Client: Which surface of the target does this antibody cover?

Consultant: The target is a FeoC-like transcriptional regulator from Pseudomonadota. The antibody's light chain (LC) covers a largely nonpolar patch formed by the N-terminus, a short loop and the following helix. Its heavy chain (HC) meets charged residues alongside. All structures and binding outcomes here come from computation, and none from measurement.

Client: These are the sequences, numbered sequentially along each chain.

Target: MILSRLSDTLRQQRRASLDDLATALQAAPEALEAMLATLERKGRVRRLPAGSSCGKSCCACDPKRLQIYEWIEPSGSIS

Starting antibody: VH: QVQLQQSGPELVKPGASVKISCKASGYTFTSDDMSWVKQRPGEGPEWIGRIDLRYDEISSTGKFKDKATLTADKSSNTAYIHLSSLTSEDSAVYFCARKEIFIGLDYWGQGTTLTVSS VL: DIQMTQSPASLSASVGEAVTITCRLSENVYDFLAWYQQKQGKSPQLLVYRASSLAEGVPSRFSGSGSGTQFSLKINSLQPEDFGTYYCQHQILFPFTFGGGTKLEIK

Predicted starting complex, target first:
Amino acid sequence: MILSRLSDTLRQQRRASLDDLATALQAAPEALEAMLATLERKGRVRRLPAGSSCGKSCCACDPKRLQIYEWIEPSGSIS
Amino acid sequence: QVQLQQSGPELVKPGASVKISCKASGYTFTSDDMSWVKQRPGEGPEWIGRIDLRYDEISSTGKFKDKATLTADKSSNTAYIHLSSLTSEDSAVYFCARKEIFIGLDYWGQGTTLTVSS
Amino acid sequence: DIQMTQSPASLSASVGEAVTITCRLSENVYDFLAWYQQKQGKSPQLLVYRASSLAEGVPSRFSGSGSGTQFSLKINSLQPEDFGTYYCQHQILFPFTFGGGTKLEIK
Repeated sequence: MILSRLSDTLRQQRRASLDDLATALQAAPEALEAMLATLERKGRVRRLPAGSSCGKSCCACDPKRLQIYEWIEPSGSIS
Repeated sequence: QVQLQQSGPELVKPGASVKISCKASGYTFTSDDMSWVKQRPGEGPEWIGRIDLRYDEISSTGKFKDKATLTADKSSNTAYIHLSSLTSEDSAVYFCARKEIFIGLDYWGQGTTLTVSS
Repeated sequence: DIQMTQSPASLSASVGEAVTITCRLSENVYDFLAWYQQKQGKSPQLLVYRASSLAEGVPSRFSGSGSGTQFSLKINSLQPEDFGTYYCQHQILFPFTFGGGTKLEIK
């Protein structure tokens, strides 16, 4: 349930920070981080390089909450 | 040592409001969440919500959205729950509890008994 | 909200016995489950976090196990101070709901 909701959210958004995902799913950030690690091992998401600006009022945020994840489309989904 | 000291018992009439305080000491107040939990006599705990003092974020159970308002005063290391439009169903013990990242509710206040009686 | 069912709701046991309490959930919470002990008139106390990690100061006769939707708390060789009520709580999605409790009474 929550893992499929996380996947659907990332598939729709293409990219999201941990903070964006926690807010969107109303989930504990540490729980999402563990699930994202699972998706990353399965090749479904990747971490984007650090270096994006904070961008907003959350410059004192936990750096992990700013980590951006990107959805990886399965091969063969060209249609 | 981590301590959470809550305000004393309250006896109030239906329709009133009450503000319960939870003063924290022994840790950096803004580094962890403060949660609030309701427990009616003979029942299990019920999670009301939390305030994330690092990011000024509140998450709460929908049932408490119009009943409970969570606030904090960072200068006095004190969290508050404001309960409005009180009924007899609000009679309970209210706890504050700290949640450290990756751990459960590891330190709890002593509880504040609220009695709503006509 | 994630529904949580503890079983049994109550049990009686003697000092020295072992008991097992279970918690079933309506959704997969992975290992984001905690166990608490509450004695009458007192605040709950954290026993186990992340399904199986003992909180500081908790005796090794307590152990947590499980993942996903079913979890257990086992108490080996019960002591007089172990009688009280036990609660599970998930910590994956808001709201962080609690189980209904298991009252452990002395026989």

Each step mutates the best design so far, the reference. What does LC Leu93Ile do?

Consultant: Predicted affinity is essentially unchanged, so the starting design remains the reference. In CDR-L3, either isomer rests against the target's Ile2 and Ala27, and moving the branch point alters little.

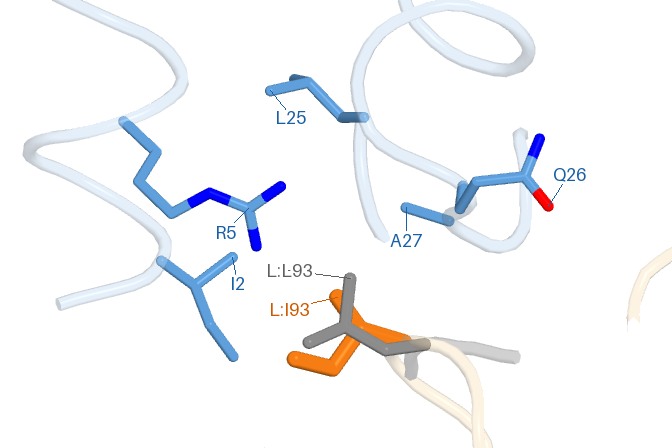
LC Leu93Ile near target Ile2 and Ala27, with the old side chain gray, the new one orange and target residues blue. Throughout, dashed lines are the polar contacts of just the one model drawn; the text follows the consensus of the predictions, so the two can differ.

Client: And HC Glu57Tyr/Ile101Pro with LC Phe94Tyr?

Consultant: Predicted affinity increases greatly, making this the reference. In CDR-H2, Tyr57 gives up a salt bridge to target Arg65 but removes a negative charge near target Asp19, and just brushes Thr23. Pro101 in CDR-H3 grazes target Glu30, where isoleucine has no steady contact. LC Tyr94 keeps phenylalanine's backbone hydrogen bond to target Gln26 and its packing against Gln26 and Ala27. HC Ser59 also gains a hydrogen bond to Gln26. Relieving repulsion may help, but no single mutation can take the credit.

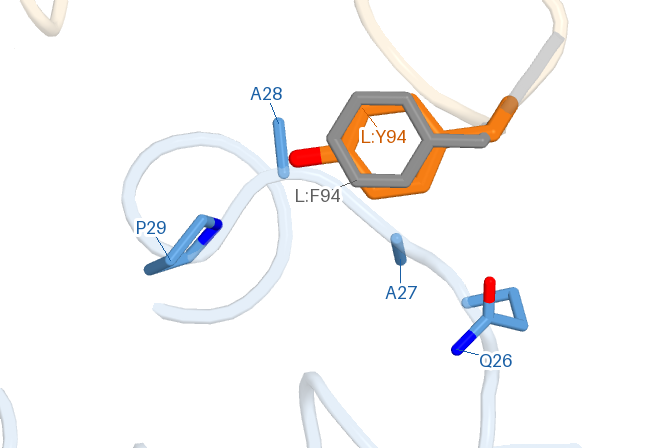
LC Phe94Tyr beside target Gln26, Ala27, Ala28 and Pro29.

Client: What about HC Tyr55His with LC Phe32Leu?

Consultant: Predicted affinity holds level, and the reference stays. The pose shifts: His55 lies against target Thr23, abandoning tyrosine's contacts with Cys61, Asp62 and Arg65. The smaller Leu32 in CDR-L1 keeps target Glu30 and Ala31 but loses Ala34. Salt bridges to target Asp62 and Arg65 disappear, perhaps offset by new pairings such as HC Arg54 with target Asp19.

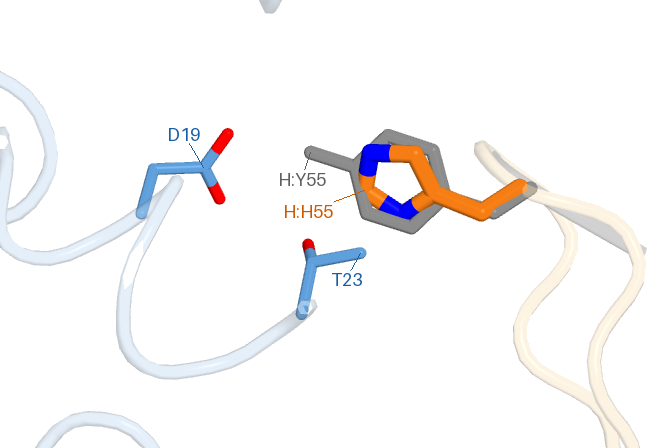
HC Tyr55His near target Asp19 and Thr23, with the old binder laid onto the new pose.

Client: How does HC Ser59Arg with LC Tyr94Glu fare?

Consultant: Predicted affinity decreases. Arg59 leans on target Gln26 without serine's hydrogen bond. Glu94 keeps the backbone bond to Gln26 but loses target Ala27, whose methyl group is a poor partner for a carboxylate. Either loss could be responsible.

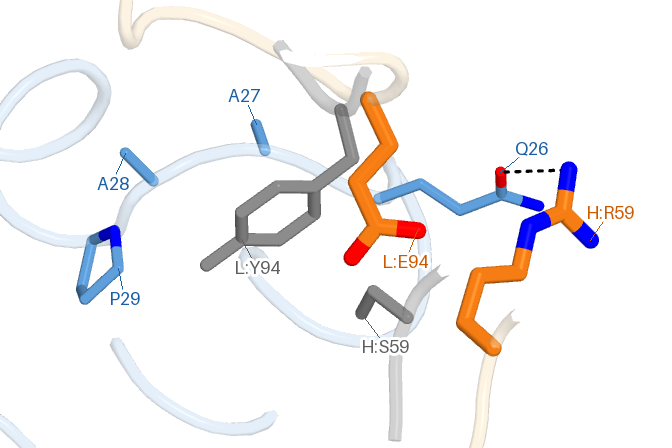
LC Tyr94Glu and HC Ser59Arg with target Gln26 and Ala27.

Client: And LC Phe32Gln/Leu93Phe?

Consultant: There is a large decrease in predicted affinity, and no reliable pose emerges. In the reference, Phe32 covers target Glu30, Ala31 and Ala34, while Leu93 meets Ile2 and Ala27. A polar amide may cover the alanines poorly, or a ring may crowd position 93, but both ideas are conjecture.

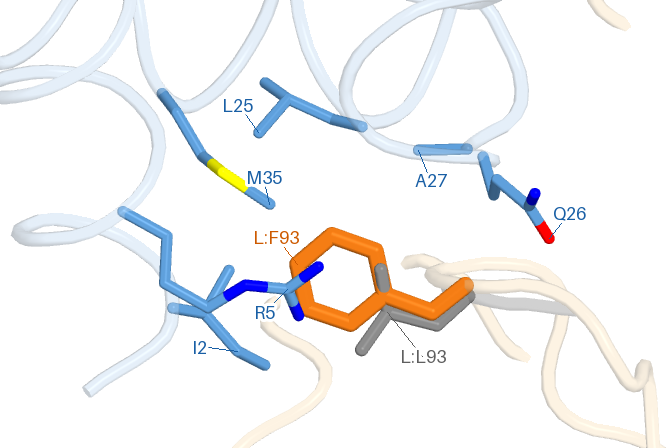
LC Leu93Phe near target Ile2, Leu25 and Ala27.

Client: What follows from LC Tyr30His?

Consultant: Predicted affinity barely moves. Tyrosine in this CDR-L1 position lies against target Met35, whereas the smaller, more polar histidine only skims Ile2, Leu3 and Met35. Elsewhere, HC Arg54 and Ser59 lose their bonds to the target while HC Tyr55 and Pro101 gain packing, an apparently even trade.

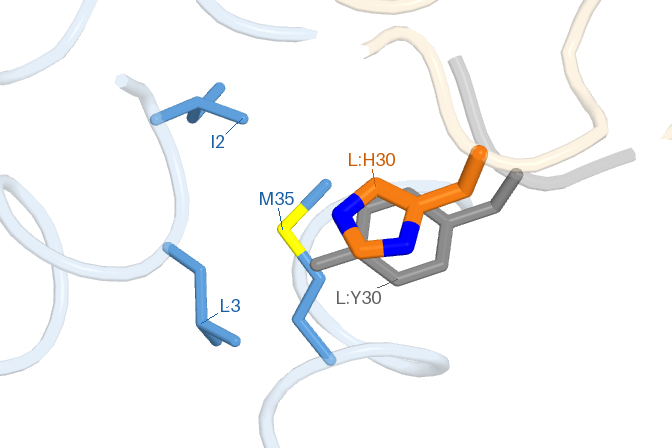
LC Tyr30His beside target Ile2, Leu3 and Met35.

Client: What about HC Asp52Glu with LC Ile92Trp?

Consultant: Predicted affinity decreases sharply, and the antibody cannot be placed with confidence. In the reference, Asp52 forms a salt bridge with target Arg65. Ile92 sits against target Ala31 and Met35 and bonds, backbone to backbone, with Ala28. The longer acid might misplace its charge, or the bulky indole might push the backbones apart.

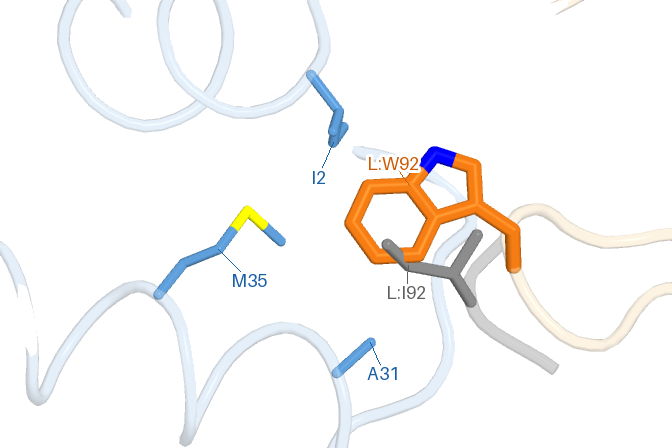
LC Ile92Trp near target Ile2, Ala31 and Met35.

Client: And LC Tyr94Lys?

Consultant: This step decreases predicted affinity. Lysine retains the backbone bond to target Gln26 but, like glutamate, misses Ala27. HC Ser59 also loses its bond to Gln26, and LC Ile92 its contact with target Ala31. A flexible, charged chain seems a poor substitute for the ring.

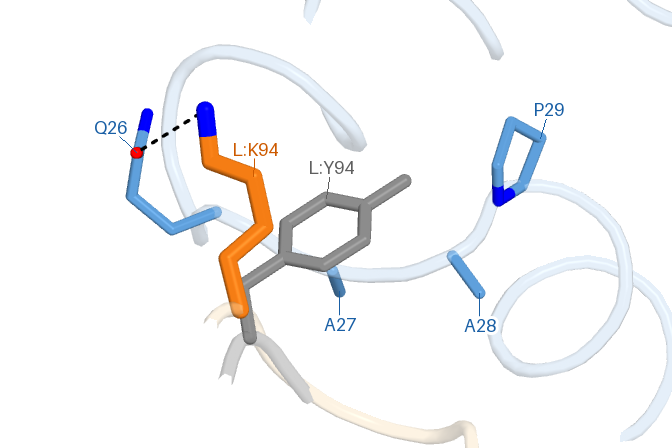
LC Tyr94Lys beside target Gln26, Ala27 and Ala28.

Client: What does HC Arg54Ser do?

Consultant: It leaves predicted affinity about the same. This CDR-H2 arginine pairs with target Asp62 but also sits near the positive Arg65. Serine has no steady contact, so attraction and repulsion vanish together and may cancel. HC Tyr57 meanwhile gains a hydrogen bond to target Asp19.

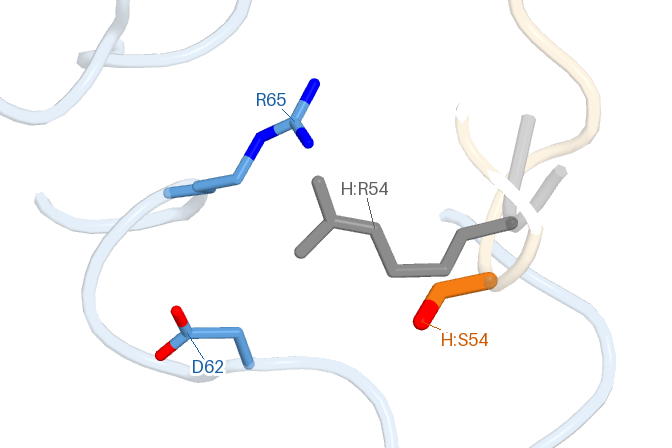
HC Arg54Ser near target Asp62 and Arg65.

Client: How about LC Tyr94Leu?

Consultant: Predicted affinity decreases. Leucine preserves the backbone bond and packing at target Gln26, yet it too loses Ala27. Since leucine is uncharged, charge alone cannot explain the results at this position. An aromatic ring spanning both target residues is probably what matters.

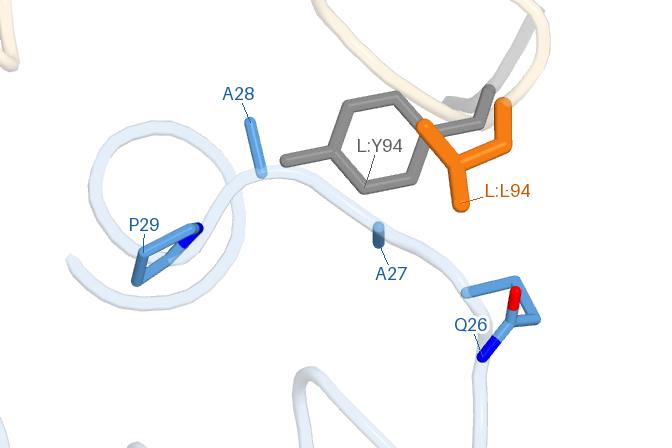
LC Tyr94Leu beside target Gln26, Ala27 and Ala28.

Client: And LC Tyr30Trp?

Consultant: No real change in affinity is predicted, so the reference stands. Tryptophan keeps tyrosine's contact with target Met35 and extends to Leu3. Covering more nonpolar surface brings no evident benefit here.

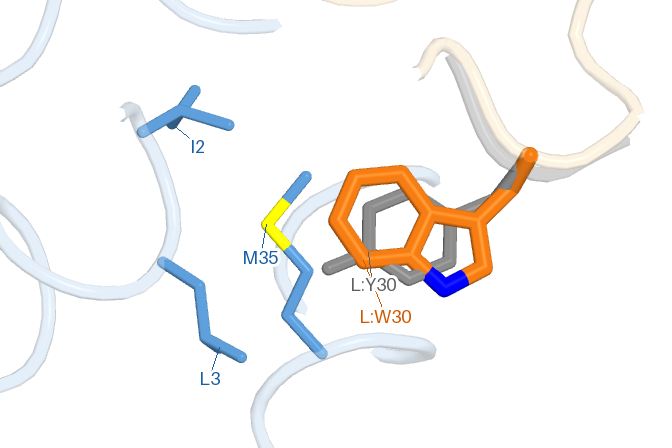
LC Tyr30Trp near target Ile2, Leu3 and Met35.

Client: What happens with HC Arg54Tyr and LC Phe32Tyr/Tyr94Glu?

Consultant: A steep decrease in predicted affinity follows, with no trustworthy pose. The mutations remove the charge that pairs with target Asp62, add a hydroxyl to the ring covering Ala31 and Ala34, and replace the ring over Gln26 and Ala27. Glu94 is a suspect, given the other substitutions there, but its share is unknown.

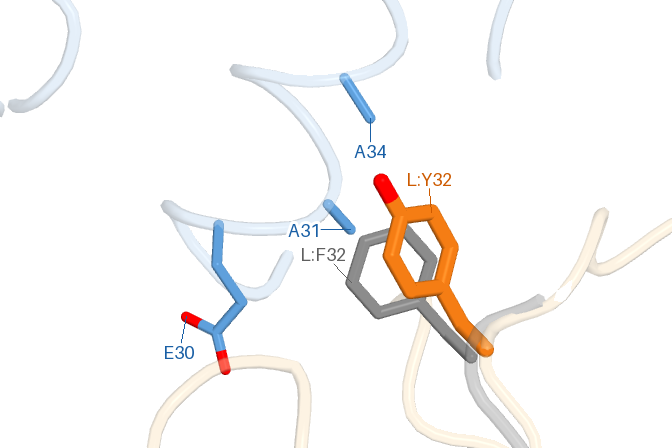
LC Phe32Tyr near target Glu30, Ala31 and Ala34, with the variant laid onto the earlier design's pose.

Client: And HC Pro101Leu?

Consultant: Predicted affinity decreases. Leucine settles against target Pro29 and Glu30, while proline only grazes Glu30, so the contacts do not explain the result. Proline may instead help by restraining the CDR-H3 backbone.

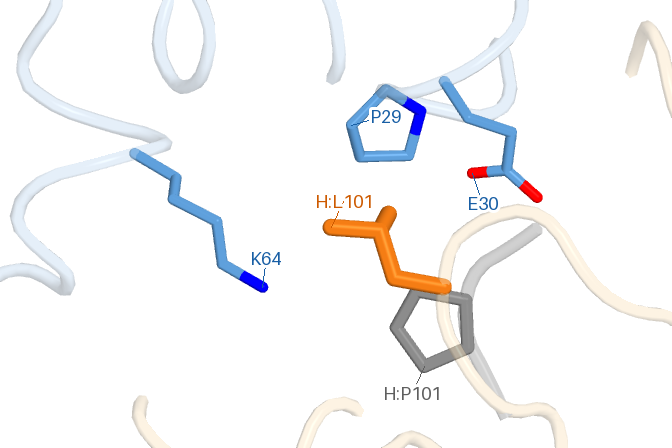
HC Pro101Leu beside target Pro29, Glu30 and Lys64.

Client: What about HC Asp52Ser with LC Leu93Tyr?

Consultant: The pair decreases predicted affinity. Serine cannot replace the salt bridge to target Arg65, although Tyr93 still meets Ile2 and Ala27. The pose shifts, breaking bonds to target Asp62 and Gln26. Target Glu30 gains a salt bridge with HC Arg50 but also comes near the like charge of HC Asp33. The missing Asp52 is a plausible cause, though not an isolated one.

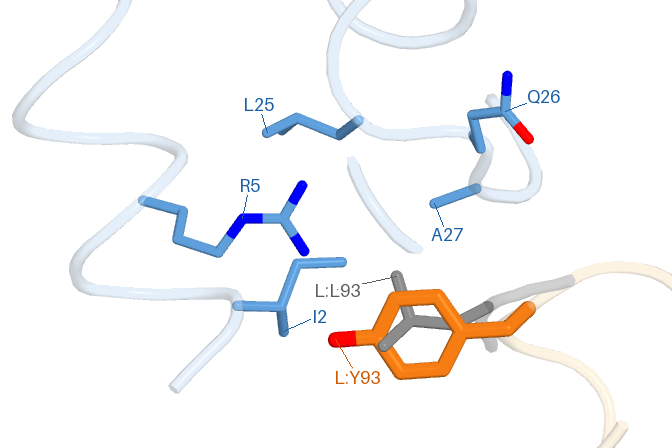
LC Leu93Tyr near target Ile2, Leu25 and Ala27.

Client: How does LC Tyr30Leu fare?

Consultant: Predicted affinity increases, and this becomes the reference. Leucine lies against target Met35 as tyrosine does, while HC Arg54 gains packing and a hydrogen bond to the backbone of target Ala60. An aliphatic side chain may fit the methionine better than the three rings tried, though the local contacts alone do not show why.

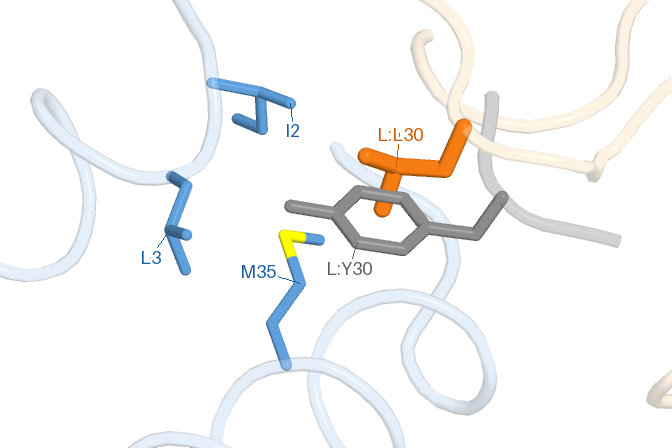
LC Tyr30Leu beside target Ile2, Leu3 and Met35.

Client: And LC Ile92Val/Leu93Ile?

Consultant: The prediction is for increased affinity, so both mutations enter the reference. Val92 retains the backbone bond to target Ala28 and adds packing against Ile2 and Ala31. Ile93 keeps Ile2 but lets go of Ala27. The smaller valine may seat the loop more snugly. Leu93Ile alone is neutral in an earlier reference, which points toward valine, but the two could cooperate.

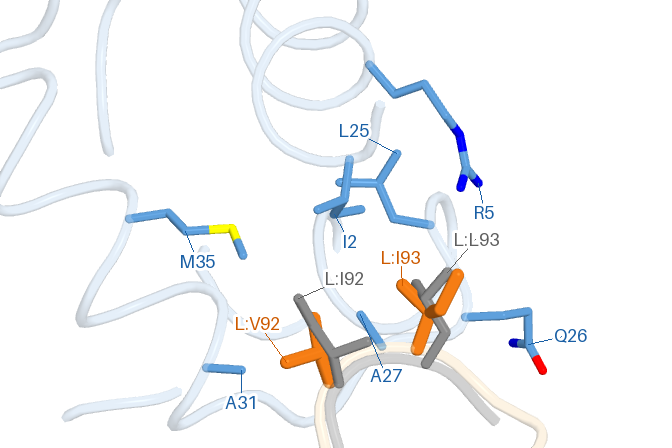
LC Ile92Val/Leu93Ile near target Ile2, Ala27, Ala31 and Met35.

Client: What does HC Phe102Arg do?

Consultant: Predicted affinity stays much the same, and phenylalanine is kept. In CDR-H3 it rests against target Glu30 and hydrogen-bonds to it through the backbone. Arginine makes no steady contact, despite its complementary charge. The contacts leave unexplained why that loss costs so little.

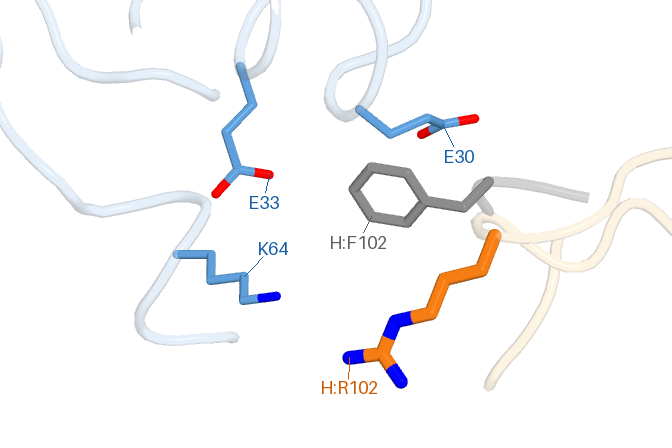
HC Phe102Arg near target Glu30, Glu33 and Lys64.

Client: And HC Ser59Arg with LC Phe32Leu/Ile93Leu?

Consultant: Together they decrease predicted affinity. Arg59 hydrogen-bonds to target Thr23 in place of serine's partner, Gln26. Leu32 keeps only Ala31, losing Glu30 and Ala34, while Leu93 regains Ala27. HC Tyr55 and Tyr57 lose their hydrogen bonds to target Asp62 and Asp19, and HC Asp52 approaches the like-charged Asp62. The blame cannot be assigned to one mutation.

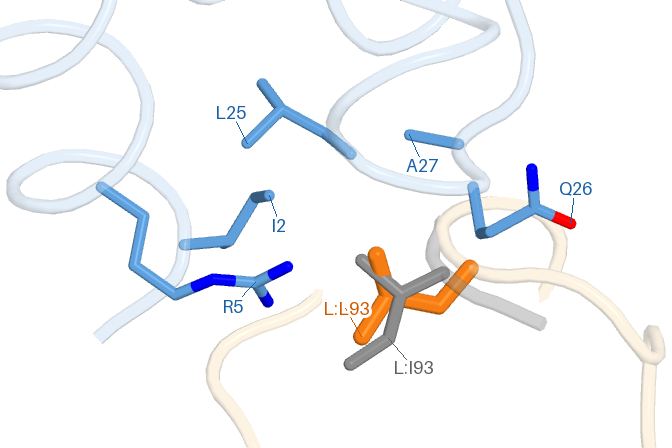
LC Ile93Leu beside target Ile2, Leu25 and Ala27.

Client: Which design is best overall?

Consultant: The one carrying HC Glu57Tyr/Ile101Pro and LC Tyr30Leu/Ile92Val/Leu93Ile/Phe94Tyr. Its predicted affinity is far above that of the starting design, and its modelled interface is moderately confident.

Final antibody: VH: QVQLQQSGPELVKPGASVKISCKASGYTFTSDDMSWVKQRPGEGPEWIGRIDLRYDYISSTGKFKDKATLTADKSSNTAYIHLSSLTSEDSAVYFCARKEPFIGLDYWGQGTTLTVSS VL: DIQMTQSPASLSASVGEAVTITCRLSENVLDFLAWYQQKQGKSPQLLVYRASSLAEGVPSRFSGSGSGTQFSLKINSLQPEDFGTYYCQHQVIYPFTFGGGTKLEIK

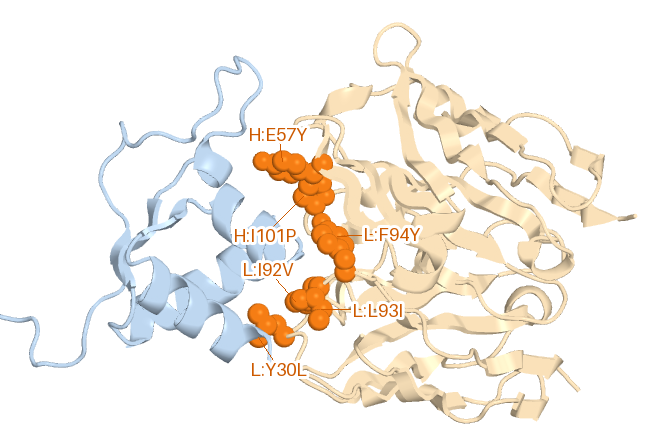
The final complex, with the target pale blue, the binder pale orange and side chains that differ from the start as orange spheres.

Client: So what does this target want from a binder?

Consultant: The predictions favor CDR-L3 hydrogen-bonded to the backbone of target Gln26 and Ala28, with an aromatic ring at LC 94 spanning Gln26 and Ala27. Around target Ile2, Ala31, Ala34 and Met35, they favor compact aliphatic side chains at LC 30, 92 and 93, with phenylalanine at LC 32.

On the polar side, the favored design pairs HC Asp52 with target Arg65 and HC Lys99 with target Glu30. HC Tyr55, Tyr57 and Ser59 hydrogen-bond to target Asp62, Asp19 and Gln26, respectively, and proline beats leucine at HC 101. HC 54 and 102 each tolerate a substitution that removes their contacts.

The predictions argue against lysine or leucine at LC 94. With less certainty, because these mutations come only in combinations, they disfavor glutamate there, rings at LC 92 or 93, polar groups at LC 32, arginine at HC 59, an acid at HC 57 and replacing HC Asp52.